The starting design was an 82-residue helical minibinder that lay against the bacterial addiction module toxin RelE, holding it mainly with helices 1 and 4. All structures and binding effects described here came from computation, not from measurement.

Target sequence: MSYKVITLSYFDKQAKRLVKKYPSLKQELISLIESLQNNPTQGVGIGNNCFKIRIAIASKGKGKRGGARIISHVHIDKEKVYLLSMYDKAEQENISDLQIKALLNLIH

Starting binder: MSEKERKEEIIAFAKIPIEDFGDEEDKKILEEFVKSSKRSLARKVLLRMLKRAIKEEKKEKNPEYKEQYKAYIKKIKELLNQ

This is the structural model for those sequences.
């Protein structure tokens, strides 16, 4: 099975900002997007068919737990993975259920 | 919906467009709303979100992203009518 990876407009803005700040994230994103096409449920399940995916930020040093987080939503029936949000753990501790539901409202 | 639930929903919808990408005045108004829960500040936050979302929707060329902004606009208007 091959899933289509789709981003939200706000995800693209968040990713652009973070890649500008941490250029190493660009290749990490490309690699993740390619792998999601055949392995759509990566990361830790957080409800609502959403997953939290950890990406290392190489420029921050080895072994940093803070890295970046990507929130995904898997729509099995349509074989799509939506990338909802991306954030730096150092800037944002977590994402709330209400924020996830607000993002899901955008892809109806 | 309780006033607490409405407040929390407004904050959740404001997170990216205002807290992450808003100008300094937008962020200040949101911060004051979070502290006080005043309905007049809730309205200011929602109207600023609405203005920005309409602007983004009009200039957006990608049909899927344009529909995302339309869904966002609809939700903001629903919150304004509460």
């Amino acid at each position: 099975m091959s899933y289509k990876v789709i981003t939200l407009s706000y995800f693209d803005k968040q990713a652009k900002r973070l890649v500008k700040k941490y250029p190493s994230l660009k290749q990490e994103l490309i690699s993740l997007i390619e792998s999601l096409q055949n392995n759509p449920t990566q990361g830790v399940g957080i409800g609502n068919n959403c997953f939290k995916i950890r990406i290392a930020i190489a420029s921050k040093g080895k072994g940093k737990r803070g890295g970046a987080r990507i929130i995904s939503h898997v729509h099995i029936d349509k074989e799509k993975v939506y990338l909802l949000s991306m954030y730096d753990k150092a800037e944002q501790e977590n994402i709330s259920d209400l924020q996830i539901k607000a993002l899901l409202n955008l892809i109806h | 919906m309780s006033e607490k639930e409405r407040k929390e929903e407004i904050i959740a919808f404001a997170k990216i467009p205002i807290e992450d990408f808003g100008d300094e005045e937008d962020k200040k108004i949101l911060e004051e709303f979070v502290k006080s829960s005043k309905r007049s500040l809730a309205r200011k936050v929602l109207l600023r979100m609405l203005k920005r979302a309409i602007k983004e929707e009009k200039k957006e060329k990608n049909p899927e992203y344009k529909e995302q902004y339309k869904a966002y606009i609809k939700k903001i208007k629903e919150l304004l009518n509460q």

On binder helix 1, A12, F13 and I16 lay across the target's C-terminal helix (L98, Q99, A102, N105) and its N-terminal helix (Y10, Q14). On helix 4, Y65, Q68 and Y69 gathered around the target's T7 to D12 stretch, and Y72 rested on L106. From helix 3, E56 formed a salt bridge with target K13. This design was the initial baseline, and each mutant was compared with the baseline of the moment.

The E56K and Y69E mutant was predicted to bind more weakly. It gave no reliable pose to inspect, but E56K put a positive charge where the binder had paired with target K13, and Y69E removed a tyrosine that had hydrogen-bonded to S9 and leaned on Y10. Either could have been responsible.

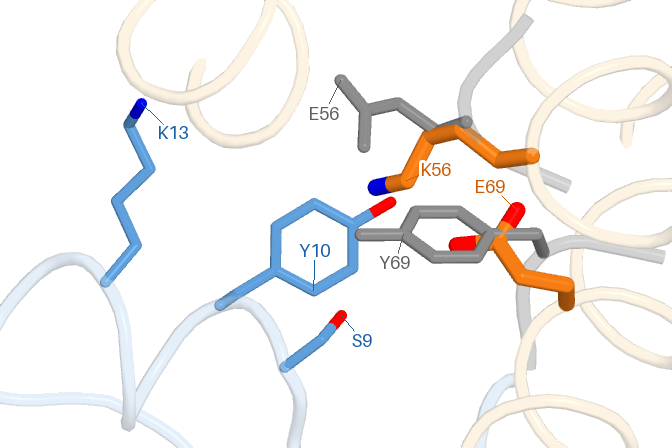
Y69E and E56K near target S9, Y10 and K13, with old side chains in gray, new ones in orange and target residues in blue. The close-ups each come from a single predicted structure, whose polar contacts are dashed; the text counts only contacts that most of the models share.

Q68S on its own brought a large predicted loss. The glutamine had lain against target L8 and hydrogen-bonded to the backbone of S9. The mutant could not be placed with confidence, and serine was probably too short to do either job.

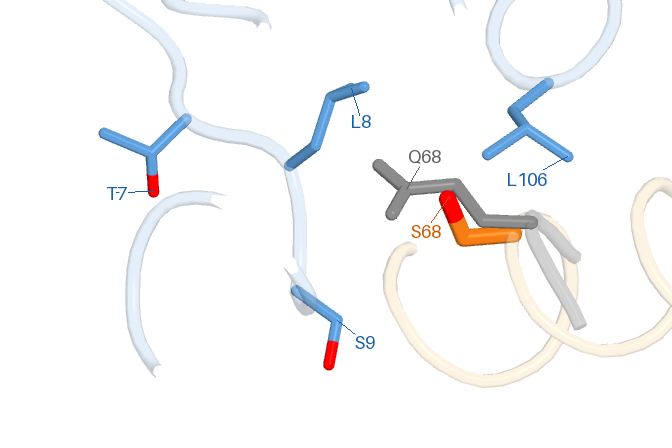
Q68S laid onto the earlier design's pose, with target T7, L8, S9 and L106.

K15R with Q68Y underperformed badly in silico, again without a trustworthy pose. K15 had hydrogen-bonded to target Q92 and touched Q99. Arginine kept its charge, whereas a rigid tyrosine ring at 68 seemed a poor substitute for an amide reaching to the target backbone, although the two effects could not be separated.

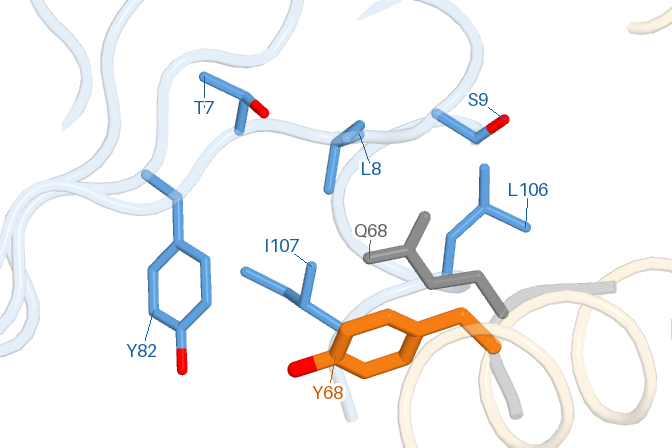
Q68Y laid onto the earlier design's pose, with target residues including T7, L8, S9 and L106.

A12S was predicted to destabilize the complex severely. The alanine had sat against target L98 and Q99, and no dependable pose emerged with serine. An added hydroxyl may have been costly to bury beside a leucine, and serine also favors a helix less than alanine does.

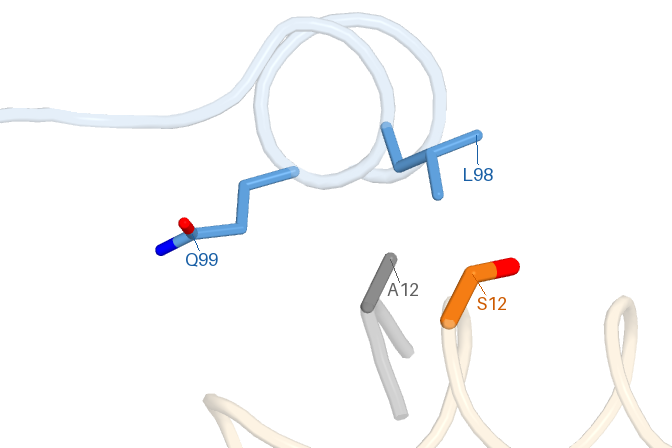
A12S beside target L98 and Q99.

F33Y with A71I was predicted to bind much more tightly. A71 had only grazed target N105 and L106, and the larger isoleucine now rested on L106. Position 33, in helix 2, had no lasting contact with the target before or after. Helix 1 also resettled: I16 gained target A102 and L103, A12 traded packing on Q99 for a backbone hydrogen bond to it, and F13 let go of A102 and N105. Neither mutation could be credited alone, and both entered the baseline.

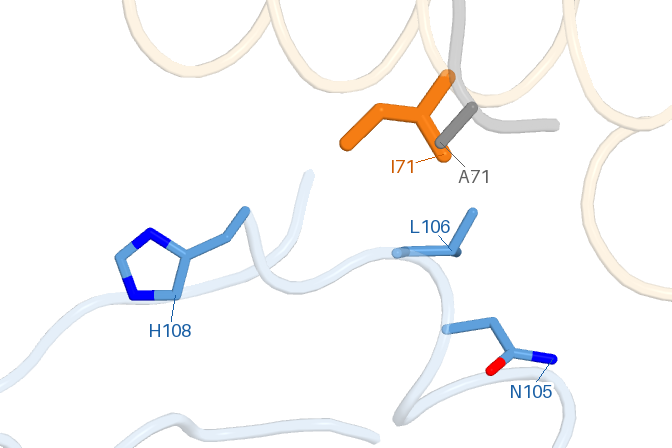
A71I beside target N105, L106 and H108.

Combining F13M and K15I produced a large predicted loss. Both old side chains had been only marginally engaged in this baseline, and the new ones made firmer contacts, M13 with target N105 and I15 with Q99. Binder E9 even gained a salt bridge to K101. But A12 lost its hold on L98 and its bond to Q99, and D20 lost a hydrogen bond it had been making to S9. The new contacts apparently came at the price of shifting helix 1 off better ones.

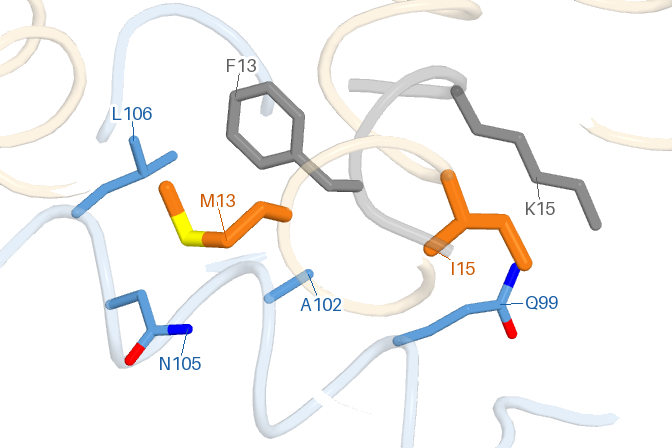
K15I and F13M with target Q99, A102, N105 and L106.

The Y65V and Q68T mutant was predicted to bind far more weakly. Y65 had covered target S9 and hydrogen-bonded to D12, while valine kept no regular contact. Threonine gave up the glutamine's grip on L8 and the S9 backbone and merely brushed H108. These short, branched side chains seemed unable to span the gap.

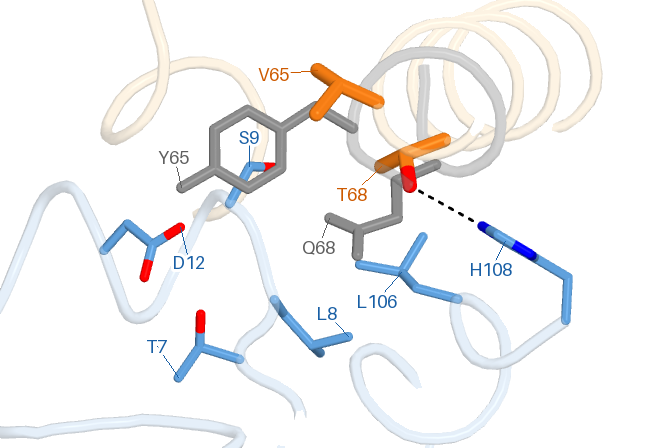
Q68T and Y65V with target residues including L8, S9, D12 and H108.

Y69Q underperformed the baseline in silico. The tyrosine had packed against target S9 and hydrogen-bonded to it, whereas glutamine only skimmed Y10. Helix 1 also slid back toward its starting arrangement, with F13 regaining A102 and N105 and I16 losing A102 and L103. The ring may have helped to set the binder's position.

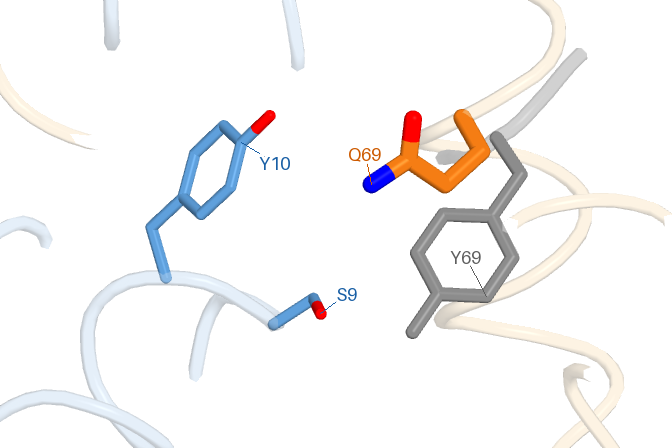
Y69Q beside target S9 and Y10.

A large predicted loss followed A12G with Y65N, and the pose was unresolved. Glycine removed the methyl group that had met target L98 and would tend to loosen the helix. Asparagine was probably too short to replace the tyrosine's bond to D12.

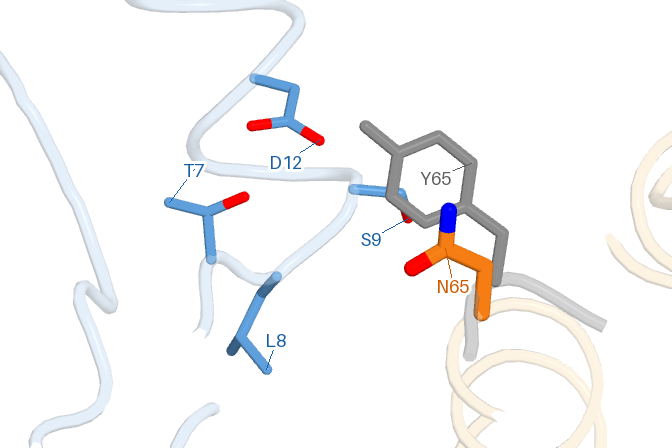
Y65N with target T7, L8, S9 and D12.

E19M and Q68I together were predicted to destabilize the complex greatly, leaving no convincing pose. Binder E19 had lain against target Y10 and Q14, and methionine removed its charge. Isoleucine might have suited L8, but its side chain could not hydrogen-bond to the S9 backbone, a plausible source of the loss.

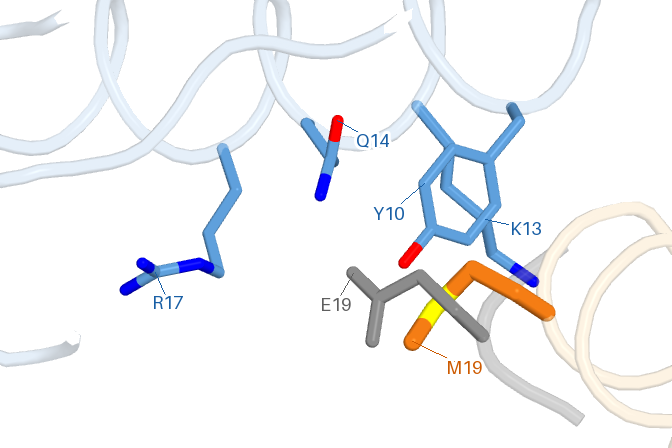
E19M with target Y10, K13, Q14 and R17.

K15N with Y65N fell far below the baseline in silico and could not be positioned reliably. K15 had made only glancing contact with target Y10 and Q99, so suspicion fell more on the loss of Y65 from S9 and D12. Asparagine is also a weak helix former, which could have mattered at both sites.

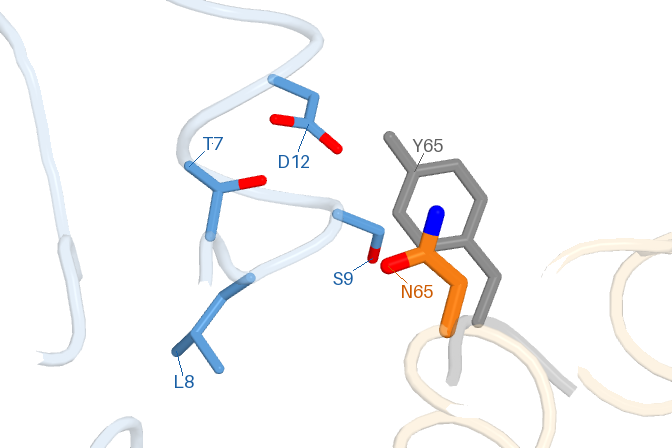
Y65N shown against target T7, L8, S9 and D12.

A12P was predicted to bind much more weakly. No credible pose was found, but proline lacks a backbone NH and would probably distort helix 1 just where it met target L98 and Q99. Serine and proline had now each failed alone here, suggesting a need for a small, nonpolar, helix-favoring residue.

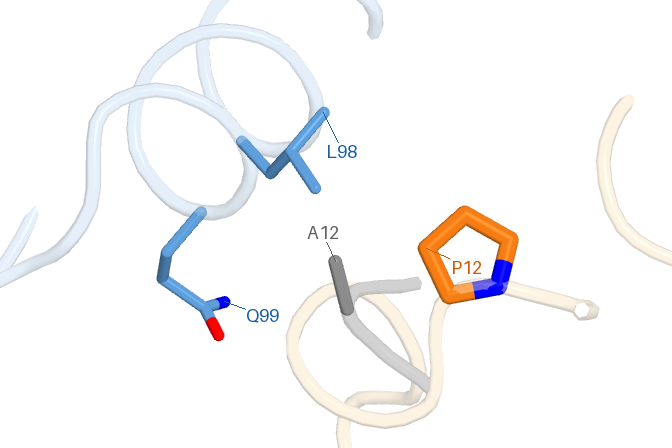
A12P laid onto the earlier design's pose, with target L98 and Q99.

For D20H with I71S, the predicted loss was large and the pose uncertain. Histidine replaced a compact carboxylate that had hydrogen-bonded to target S9, and serine put a polar group where isoleucine had met L106. Both were plausible liabilities.

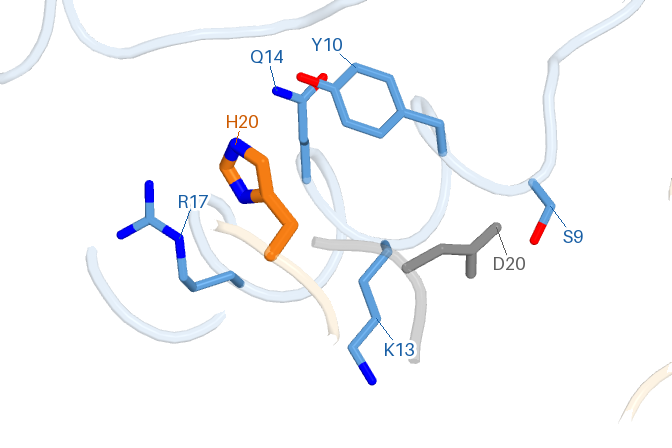
D20H laid onto the earlier design's pose, with target residues including S9, Y10 and K13.

P17A with S37G gave a predicted gain. Neither position, 17 in helix 1 or 37 in a loop, held a persistent target contact before or after. Nearby, however, D20 now packed on target Y10, hydrogen-bonded to its backbone and bonded to K13 through its own backbone. Meanwhile Y69 left S9, and A12 lost its bond to Q99. Removing a proline may have let helix 1 present D20 better, though the glycine could also have contributed. Both mutations joined the baseline.

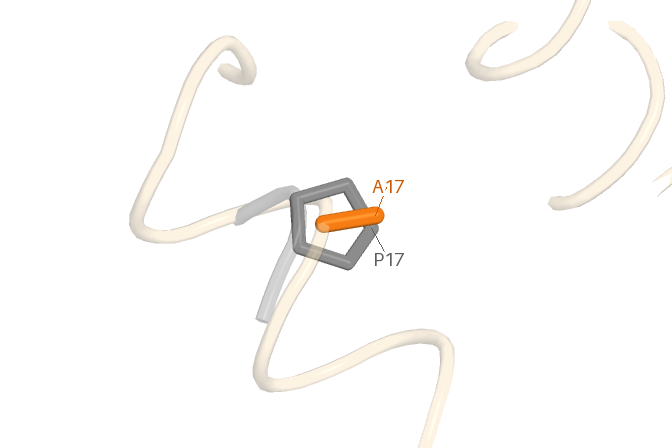
P17A, with no target residue close enough to be drawn.

I71A, which restored the original alanine, outperformed that baseline in silico and was carried forward. The smaller side chain still reached target L106, and binder F13 regained contact with A102. Isoleucine's bulk was thus unnecessary in this background and may have held the helices slightly apart. That raised the possibility that F33Y had driven the earlier gain, although it was never tested alone.

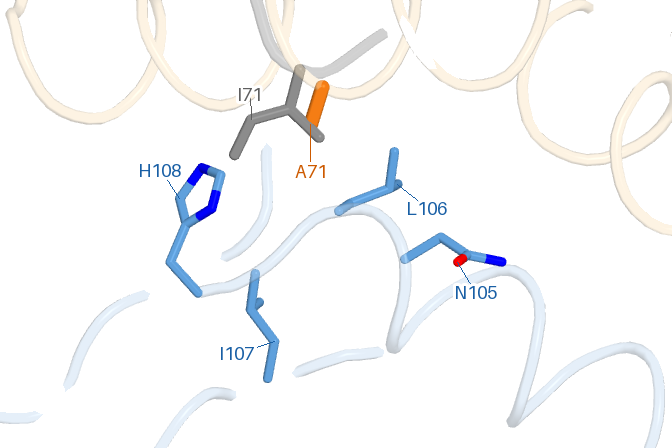
I71A with target N105, L106, I107 and H108.

D20L was predicted to bind more weakly. Leucine packed on target Y10 and K13 and kept the backbone bond to K13, but it could not make the aspartate's hydrogen bonds to S9 and the Y10 backbone. Binder F13 also lost A102 and L106, and I16 lost A102. A new bond from E19 to Q14 did not compensate. The start of a helix exposes backbone NH groups, which probably explained why a carboxylate suited this spot.

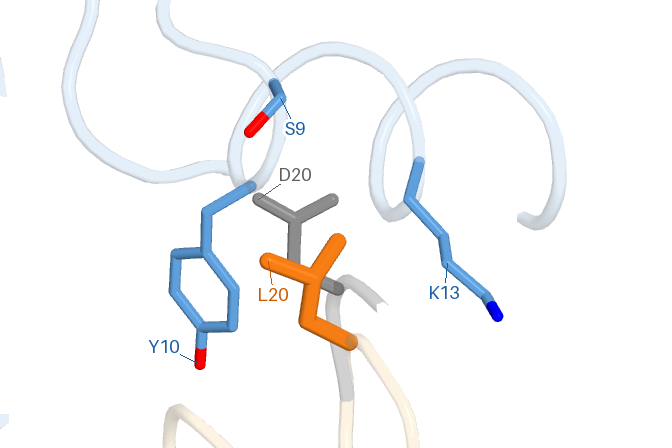
D20L with target S9, Y10 and K13.

Y65N with Q68K was predicted to destabilize the complex sharply. Y65 had been hydrogen-bonding to target T7 and D12, while asparagine hardly reached L8 and S9. Lysine packed on L8 and L106 and bonded to S9, but did not reproduce the glutamine's bonds to the T7 and S9 backbone. An amide can both donate and accept hydrogen bonds, whereas lysine's amine only donates. Binder F13 and E19 lost contacts as well.

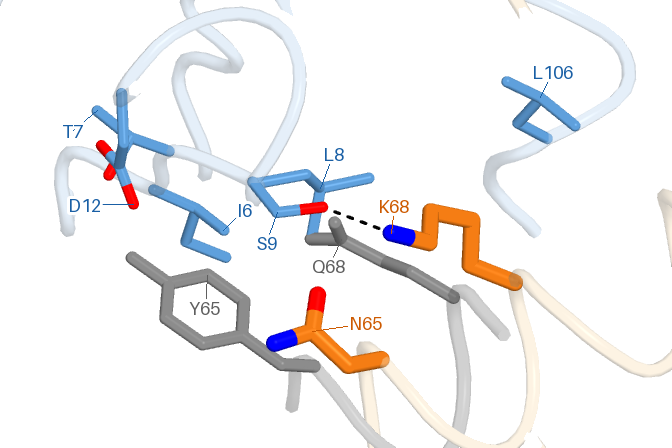
Q68K and Y65N with target residues including T7, L8, S9, D12 and L106.

The best design was therefore the baseline carrying P17A, F33Y and S37G, with alanine back at 71. It had a confidently modelled interface and was predicted to bind much more tightly than the start, although none of the three changed residues made steady contact with the target.

Final binder: MSEKERKEEIIAFAKIAIEDFGDEEDKKILEEYVKSGKRSLARKVLLRMLKRAIKEEKKEKNPEYKEQYKAYIKKIKELLNQ

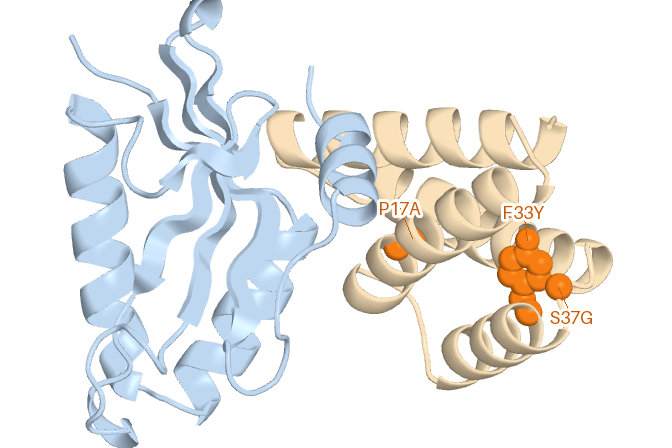
The whole final complex, with the target in pale blue, the binder in pale orange and side chains that differ from the start as orange spheres.

The predictions favored a binder that met RelE in two ways. Along the target's N-terminal segment, they favored polar side chains of the right reach: Q68 for the T7 and S9 backbone, D20 for S9 and the Y10 backbone, and Y65 for T7 and D12, though Y65 was only ever changed alongside another residue. Along the C-terminal helix, they favored close nonpolar packing, with a small A12 on L98, F13 and I16 around A102, and A71 and Y72 on L106. Tyrosine was preferred at 69 when tested, although its contacts later faded. The changes to avoid were shortening 65 or 68, replacing the hydrogen-bonding groups at 20 or 68 with hydrocarbon, putting serine or proline at 12, and adding bulk merely to make more contact.